Scientist: The target is a nucleotidyltransferase from Eubacteriales, possibly just one domain of it. Its site is a helical surface, and the design facing it is a 63-residue minibinder.

Target sequence: MEVVNKVDFELQLKEAVDIIVKYFDPIAIYLFGSASRNELRKDSDIDLGFLTDYNAQIDEYDKFIKAQELADIFKRDVDLVHVNSASSVFKVQITYNGKLIYCSNNNKRMAFEMRTLKEYAILNEERKEIVDNIRESGTVYGRK

Starting binder: SPELEKVYKKLEKKAKELEKSNTPERIIANHFYQIVKEMIETGDDDKDFIEMIEDLAEEFLGL

Predicted complex (target, then binder):
């Protein structure tokens, strides 16, 4: 039995959400990584992502300090990610593969997720076009 | 709304077609399907969101 107690984890998660909400006032919080896939082992890291409003200012030092406070709660290392600042691919991994565990504004959250999916789709179409052009032209020069 | 139910059925079918594929379209279809499913379950009929999903589904999924 690698996972010690689901009830304890649920209580730890609720306490962590309360701390993140109080300090960062997020639109949404996602649990991702091994915990979201039911692969949480007793020594696995906890991966949490929080989404804020467009204009929110997030101090990296404050985020680091709060990650340490969360680690004390879970008795494990915590990776605390500001979703807005992640790469387009990482945004999709967090929002698609993760579990939504808190949301204060569904319209803003869904708008962010739709914009993220649009960015992801555009990026994949651009890459596909480049690869297809290389295969059809027989060259990697890009002049033609 | 009937527009939302129509989009839901299209996305459900597309997500099933792509279930075993390893393509970006699978992720896009599944995530839009999850969003639309949530809108139906909560009774959300935001017309702007429905129109946006329809436009993106047509552009990127061929629906």

Colleague: All the structures and changes in binding here are computed, not measured. The binder's second and third helices lie against the target between Thr95 and Glu125. Each step is compared with the running best, initially the starting design, and residues numbered above 63 are always the target's.

Scientist: Would you expect P24H to loosen the binder's hold?

Colleague: No, the predicted hold is about the same. Pro24, in helix 2, rests against the target's Tyr120 and Asn124. Histidine keeps both contacts and hydrogen-bonds to each, perhaps only replacing bonds to water. Proline stays.

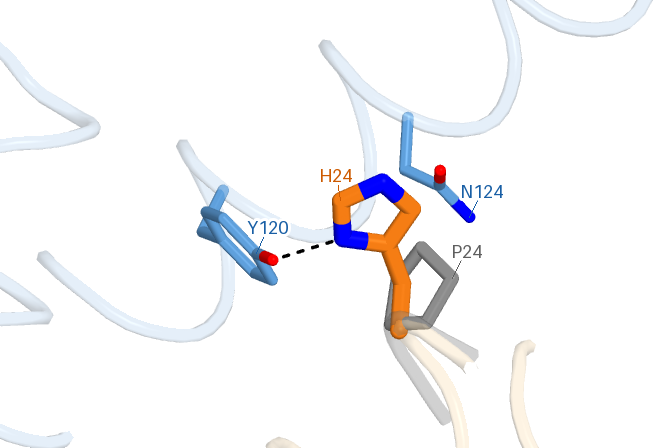
P24H beside target Tyr120 and Asn124, with the old side chain gray, the new one orange and target residues blue. These views use one predicted model apiece and draw its polar contacts as dashes; some don't hold up in repeat predictions, and the text doesn't count them.

Scientist: Assess whether I35H damages binding.

Colleague: It does; predicted binding suffers. Ile35, in helix 2, touches the target's Met110 and Met114, while the histidine variant has no reliable pose. A polar ring probably suits those greasy methionines poorly.

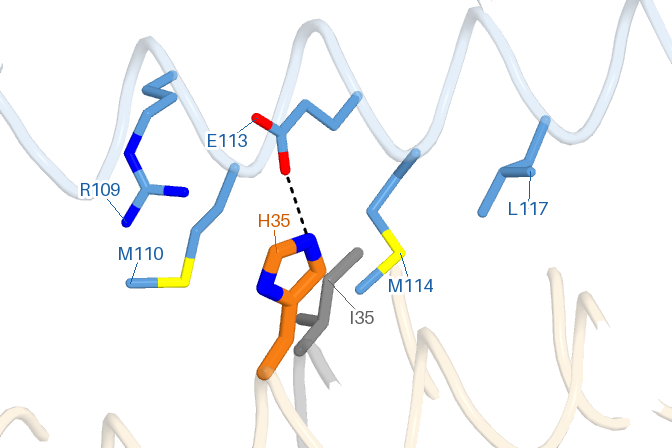
I35H with target Arg109, Met110, Glu113, Met114 and Leu117.

Scientist: I'm thinking about H31V. Is it worth it?

Colleague: Probably not; binding is predicted to fall. His31, in helix 2, lies among the target's Thr95, Tyr96, Glu113 and Leu117 and hydrogen-bonds to Glu113. The variant's placement is uncertain, but valine is shorter and its side chain cannot make that bond.

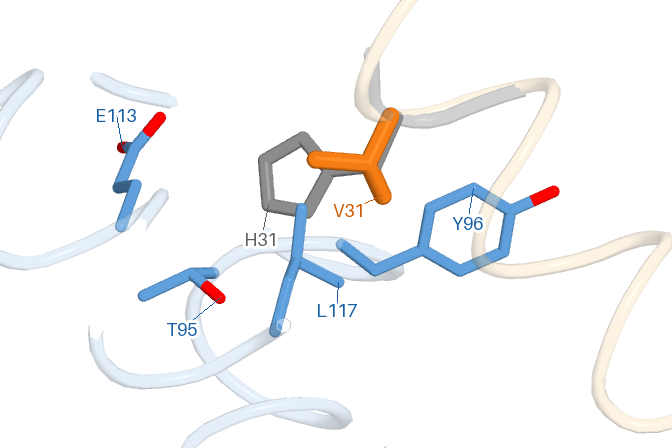
H31V with target Thr95, Tyr96, Glu113 and Leu117.

Scientist: Would I35V loosen the hold?

Colleague: Yes, it is predicted to loosen. Valine keeps isoleucine's hydrophobic character but is a carbon shorter. With no dependable pose, I can only infer that reaching the target's Met110 and Met114 takes the right shape as well as greasiness.

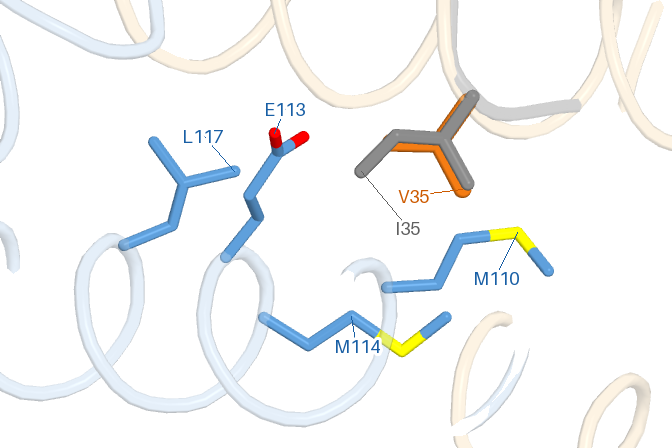
I35V laid onto the earlier design's pose, with target Met110, Glu113, Met114 and Leu117.

Scientist: Does F32R damage binding?

Colleague: It does; modelled binding weakens. Phe32, in helix 2, leans on the target's Leu117. The arginine variant cannot be placed with confidence, though a long, charged side chain seems a poor neighbour for leucine.

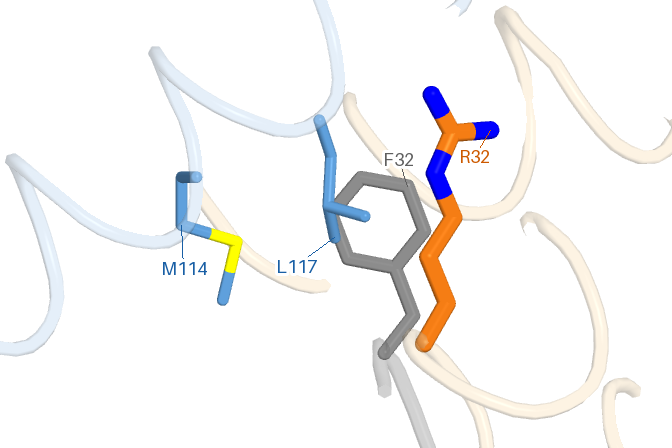
F32R with target Met114 and Leu117.

Scientist: Is M52L worth trying?

Colleague: Probably not; a drop in binding is predicted. Met52, in helix 3, meets the target's Met114. Branched leucine may not follow the path of flexible methionine, but there is no trustworthy pose to check that against.

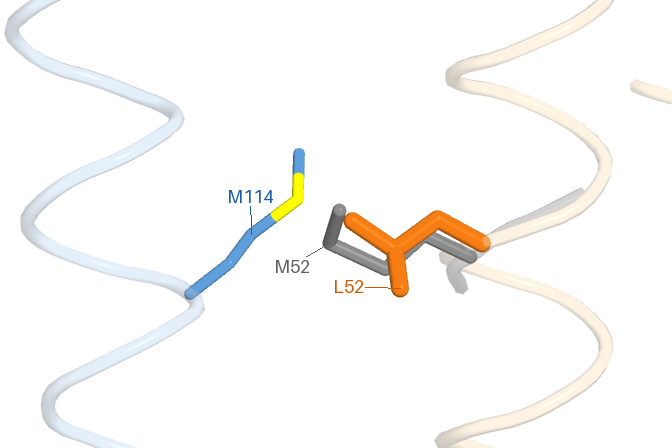
M52L laid onto the earlier design's pose, with target Met114.

Scientist: Would you expect I27W to weaken the grip?

Colleague: Yes, the computed grip weakens. Ile27, in helix 2, contacts the target's Tyr96 and Tyr120. Tryptophan can pair well with aromatic rings, but may be too large here. How this variant sits is unresolved.

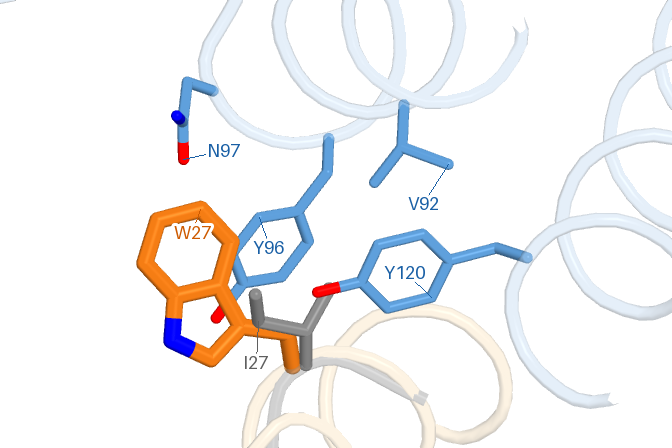
I27W laid onto the earlier design's pose, with target Val92, Tyr96, Asn97 and Tyr120.

Scientist: Assess whether H31I harms binding.

Colleague: It does; predicted binding falls, and the pose is uncertain. Isoleucine is larger than valine, yet equally unable to hydrogen-bond to the target's Glu113. Together they suggest that histidine's polarity or flat ring matters. The starting design remains the running best.

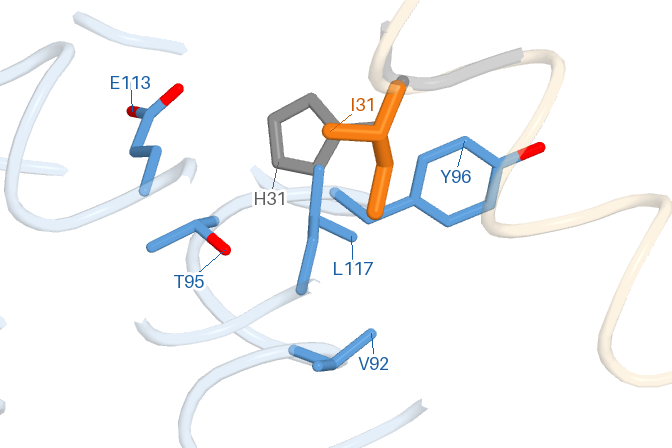
H31I laid onto the earlier design's pose, with target Val92, Thr95, Tyr96, Glu113 and Leu117.

Scientist: What about N30D? Worth it?

Colleague: Probably, yes. A large gain in binding is predicted. Asn30, in helix 2, touches and hydrogen-bonds to the target's Tyr96, and aspartate does the same. Its charged carboxylate may accept that bond more strongly. A salt bridge also appears between binder Glu25 and target Lys128, so the benefit need not be wholly local. N30D is carried forward as the running best.

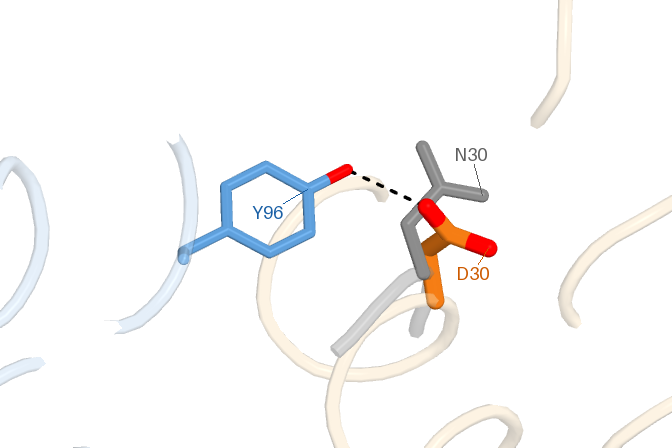
N30D with target Tyr96.

Scientist: With Asp30 in place, would M52L loosen the hold?

Colleague: Yes, the predicted hold loosens here too. Leucine touches the target's Met114 just as methionine does, so the contacts don't explain the loss. Seeing it in both backgrounds suggests a preference for methionine's shape or flexibility.

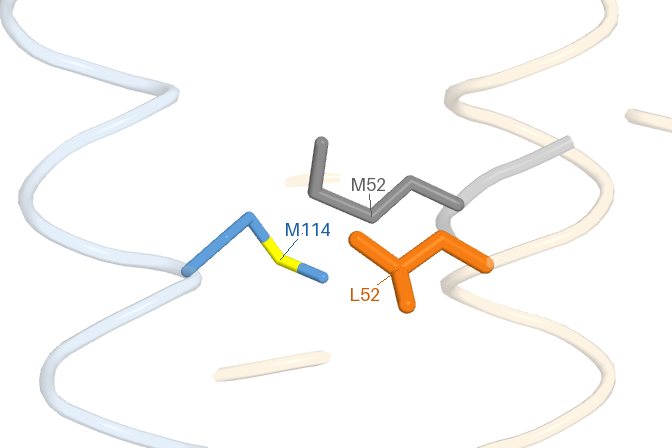
M52L with target Met114.

Scientist: Assess whether F49L damages binding.

Colleague: It doesn't; predicted binding improves greatly. At this helix 3 position, both side chains contact the target's Asn107, Met110, Ala111 and Met114. Elsewhere, binder Arg26 gains a hydrogen bond to Tyr96, Asp46 gains one to Asn107, and Met52 reaches Ala111, while Phe32 eases off Leu117 and Phe60 leaves Glu125. The smaller leucine may let the binder settle differently. The running best is now N30D+F49L.

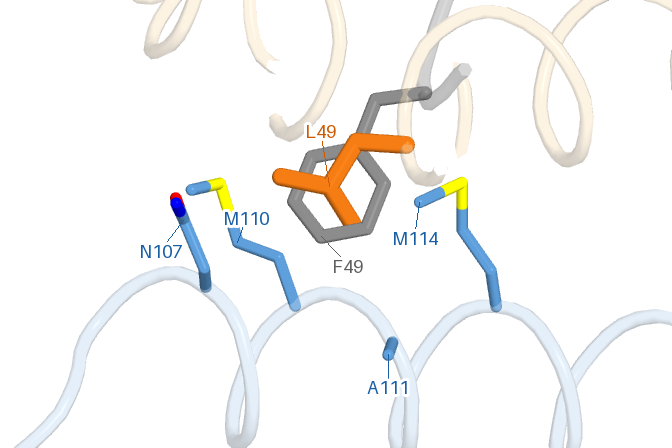
F49L with target Asn107, Met110, Ala111 and Met114.

Scientist: I'm considering I28H. Is it worthwhile?

Colleague: Probably not; binding is predicted to fall sharply. Ile28, in helix 2, sits against the target's Tyr120 and Ala121, and histidine keeps only Ala121. Binder Pro24 also loses Tyr120, Arg26 its bond to Tyr96, and Glu59 a salt bridge to Lys118, although Phe32 and Leu56 gain contacts. The polar ring seems to disturb the fit well beyond its own position.

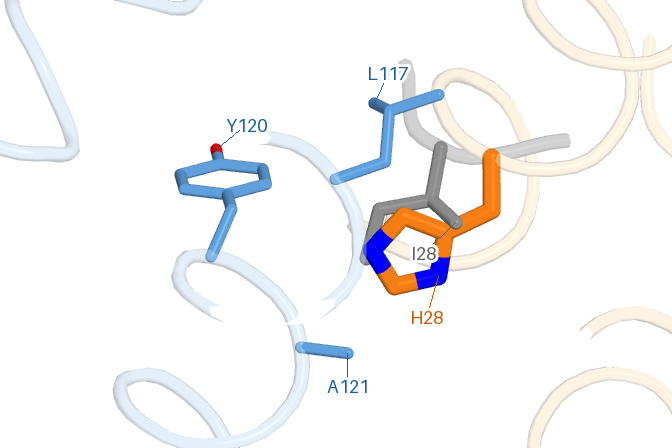
I28H with target Leu117, Tyr120 and Ala121.

Scientist: Would you expect Q34R to loosen the hold?

Colleague: No, the modelled hold is essentially unchanged. Gln34, in helix 2, has no consistent partner on the target. Arginine reaches Tyr96 and hydrogen-bonds to its backbone, but binder Asp46 loses its bond to Asn107. The two effects may cancel, and glutamine stays.

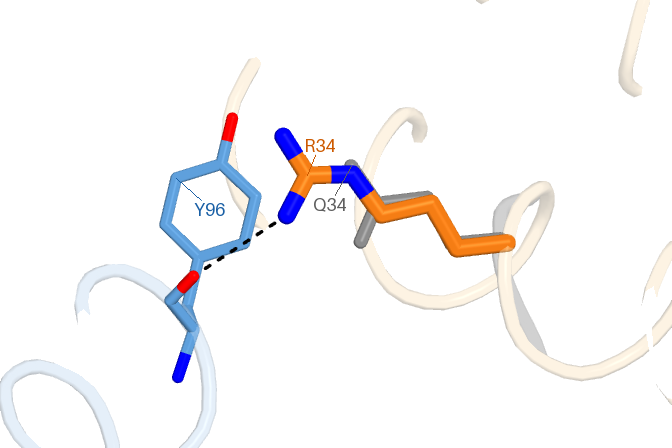
Q34R with target Tyr96.

Scientist: Does D46L damage binding?

Colleague: It does; predicted binding suffers badly. Asp46, in a binder loop, hydrogen-bonds to the target's Asn107, whereas leucine merely rests against it. Binder Met52 also loses Ala111 and Glu59 its bridge to Lys118, though Phe32 regains Leu117. I infer that the polar bond helps position this end of the binder.

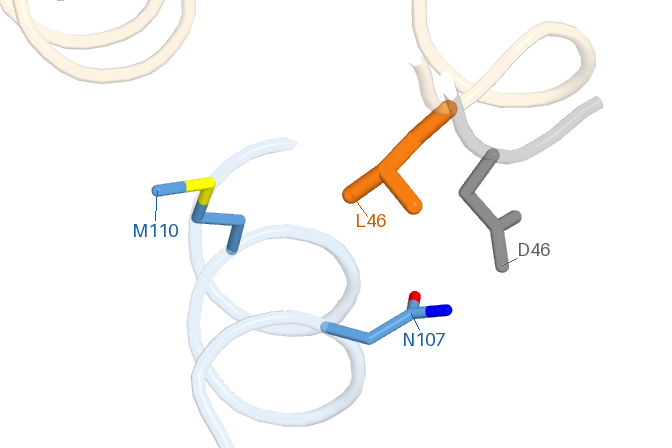
D46L with target Asn107 and Met110.

Scientist: Is F32L worth trying?

Colleague: Probably, yes. Better binding is predicted. In the running best, Phe32 only grazes the target's Leu117, while leucine nestles against both Met114 and Leu117. Binder Leu56 gains Met114 and Phe60 regains Glu125, although Glu59 loses its bridge to Lys118. Removing the bulky ring may let the helices seat better. The running best becomes N30D+F32L+F49L.

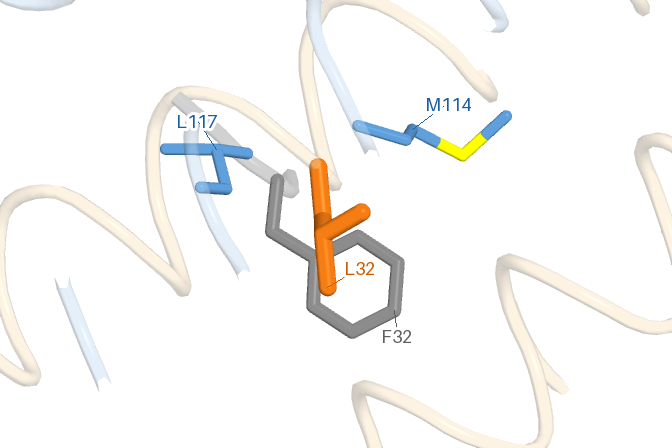
F32L with target Met114 and Leu117.

Scientist: Would L32A then weaken the grip?

Colleague: No, the predicted grip is about the same. Alanine hardly reaches the target's Met114 and Leu117, but binder Ile35 picks up Met114 and Leu56 picks up Leu117. Meanwhile Leu49 loses Met114 and Phe60 loses Lys118. Neighbours may compensate, and avoiding bulk at position 32 seems to matter more than leucine's own contacts. Leucine stays.

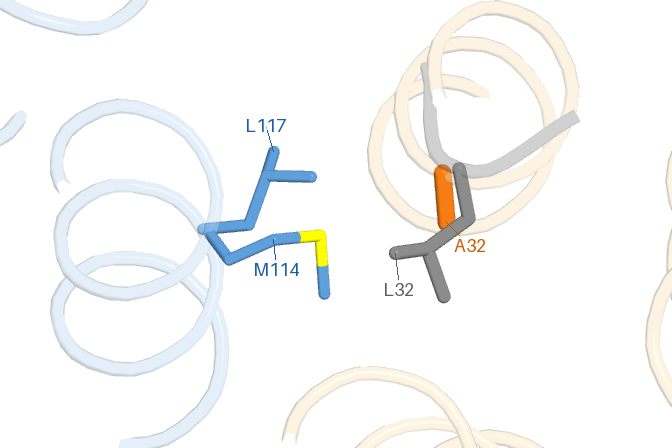
L32A with target Met114 and Leu117.

Scientist: Assess whether L56I harms binding.

Colleague: It doesn't; computed binding is stable. Leu56, in helix 3, contacts the target's Met114 and Lys118. Isoleucine keeps only Met114, and binder Leu32 loses Leu117. A hydrophobic contact with the methionine may be enough, but the mutation isn't kept.

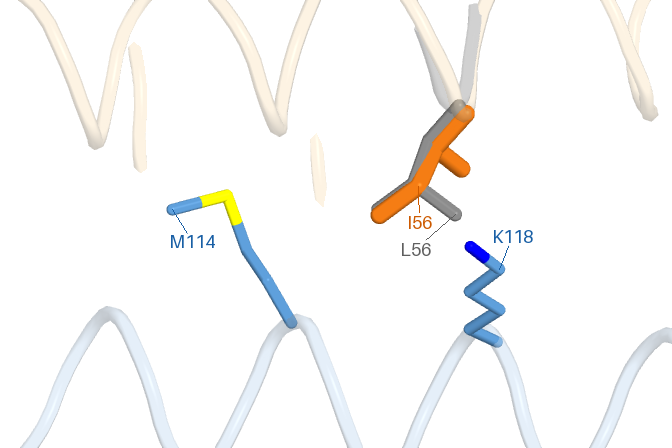
L56I with target Met114 and Lys118.

Scientist: I'm thinking about I28V. Worth it?

Colleague: Not for binding; no real change is expected. Where Ile28 presses on the target's Tyr120 and Ala121, valine only brushes them and Leu117, and binder Leu32 loses Leu117. Set beside histidine, this suggests the position tolerates a smaller hydrophobic group better than a polar ring. Isoleucine stays.

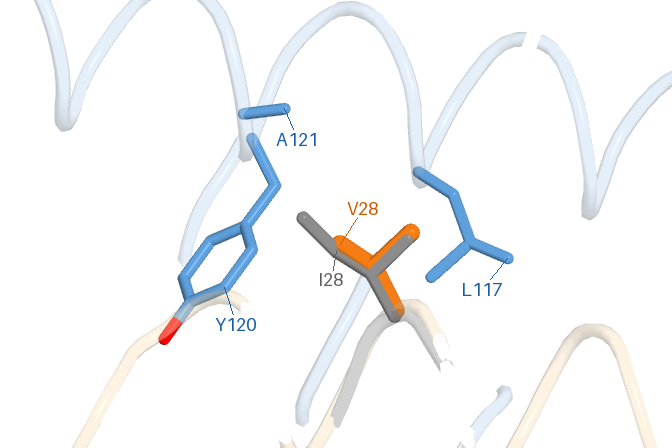
I28V with target Leu117, Tyr120 and Ala121.

Scientist: Would you expect L49I to loosen the hold?

Colleague: Yes, it is predicted to loosen greatly. Leu49 contacts the target's Asn107, Met110, Ala111 and Met114, but isoleucine makes no lasting contact. Binder Leu32 loses Leu117 and Phe60 loses Lys118, while Ile35 gains Glu113 and Met114, and Asp55 forms a salt bridge with Lys118. The two side chains are isomers, so isoleucine's branching next to the backbone is the likely problem.

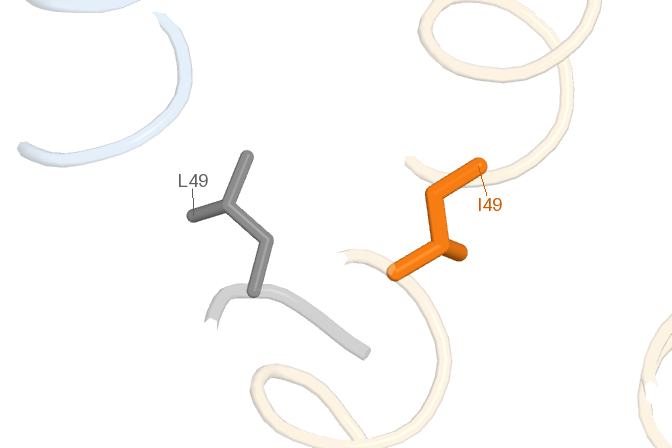
L49I with the old binder laid onto the new pose and no target residue near enough to be drawn.

Scientist: Which design comes out best overall?

Colleague: N30D+F32L+F49L, which is predicted to bind far better than the start and has a confidently modelled interface.

Its sequence: SPELEKVYKKLEKKAKELEKSNTPERIIADHLYQIVKEMIETGDDDKDLIEMIEDLAEEFLGL

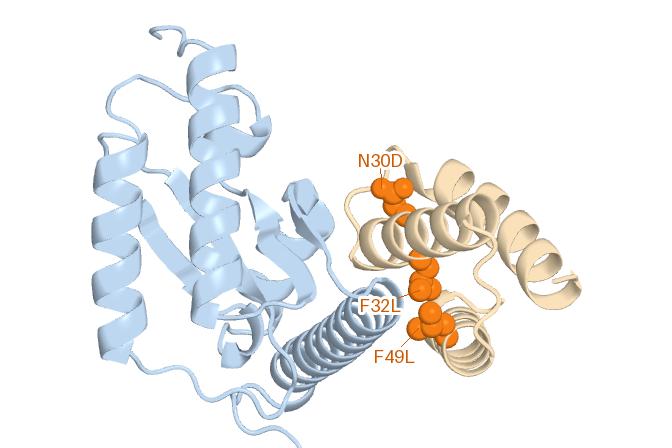
The whole final complex, with the target pale blue, the binder pale orange and side chains that differ from the start as orange spheres.

Scientist: So what does this target want from a binder?

Colleague: The predictions favor well-shaped hydrophobic side chains along the target's Met110, Ala111, Met114 and Leu117. On the binder, that means leucine at 49, methionine at 52, isoleucine at 35, leucine or alanine at 32, and leucine or isoleucine at 56. Near the target's Tyr120, they favor isoleucine at 27 and isoleucine or valine at 28.

They also favor particular polar partners around that strip: binder Asp30 for Tyr96, His31 for Glu113, and Asp46 for Asn107. Binder Glu38 pairs with Arg109 and Phe60 covers Ala121 and Ile122, though no step tests either.

They disfavor large side chains at 27 and 32, histidine at 28 or 35, and aliphatic replacements for His31 or Asp46. Extra hydrogen bonds from 24 or 34 bring no predicted gain. Even conservative swaps need care, since valine at 35, leucine at 52 and especially isoleucine at 49 all weaken predicted binding.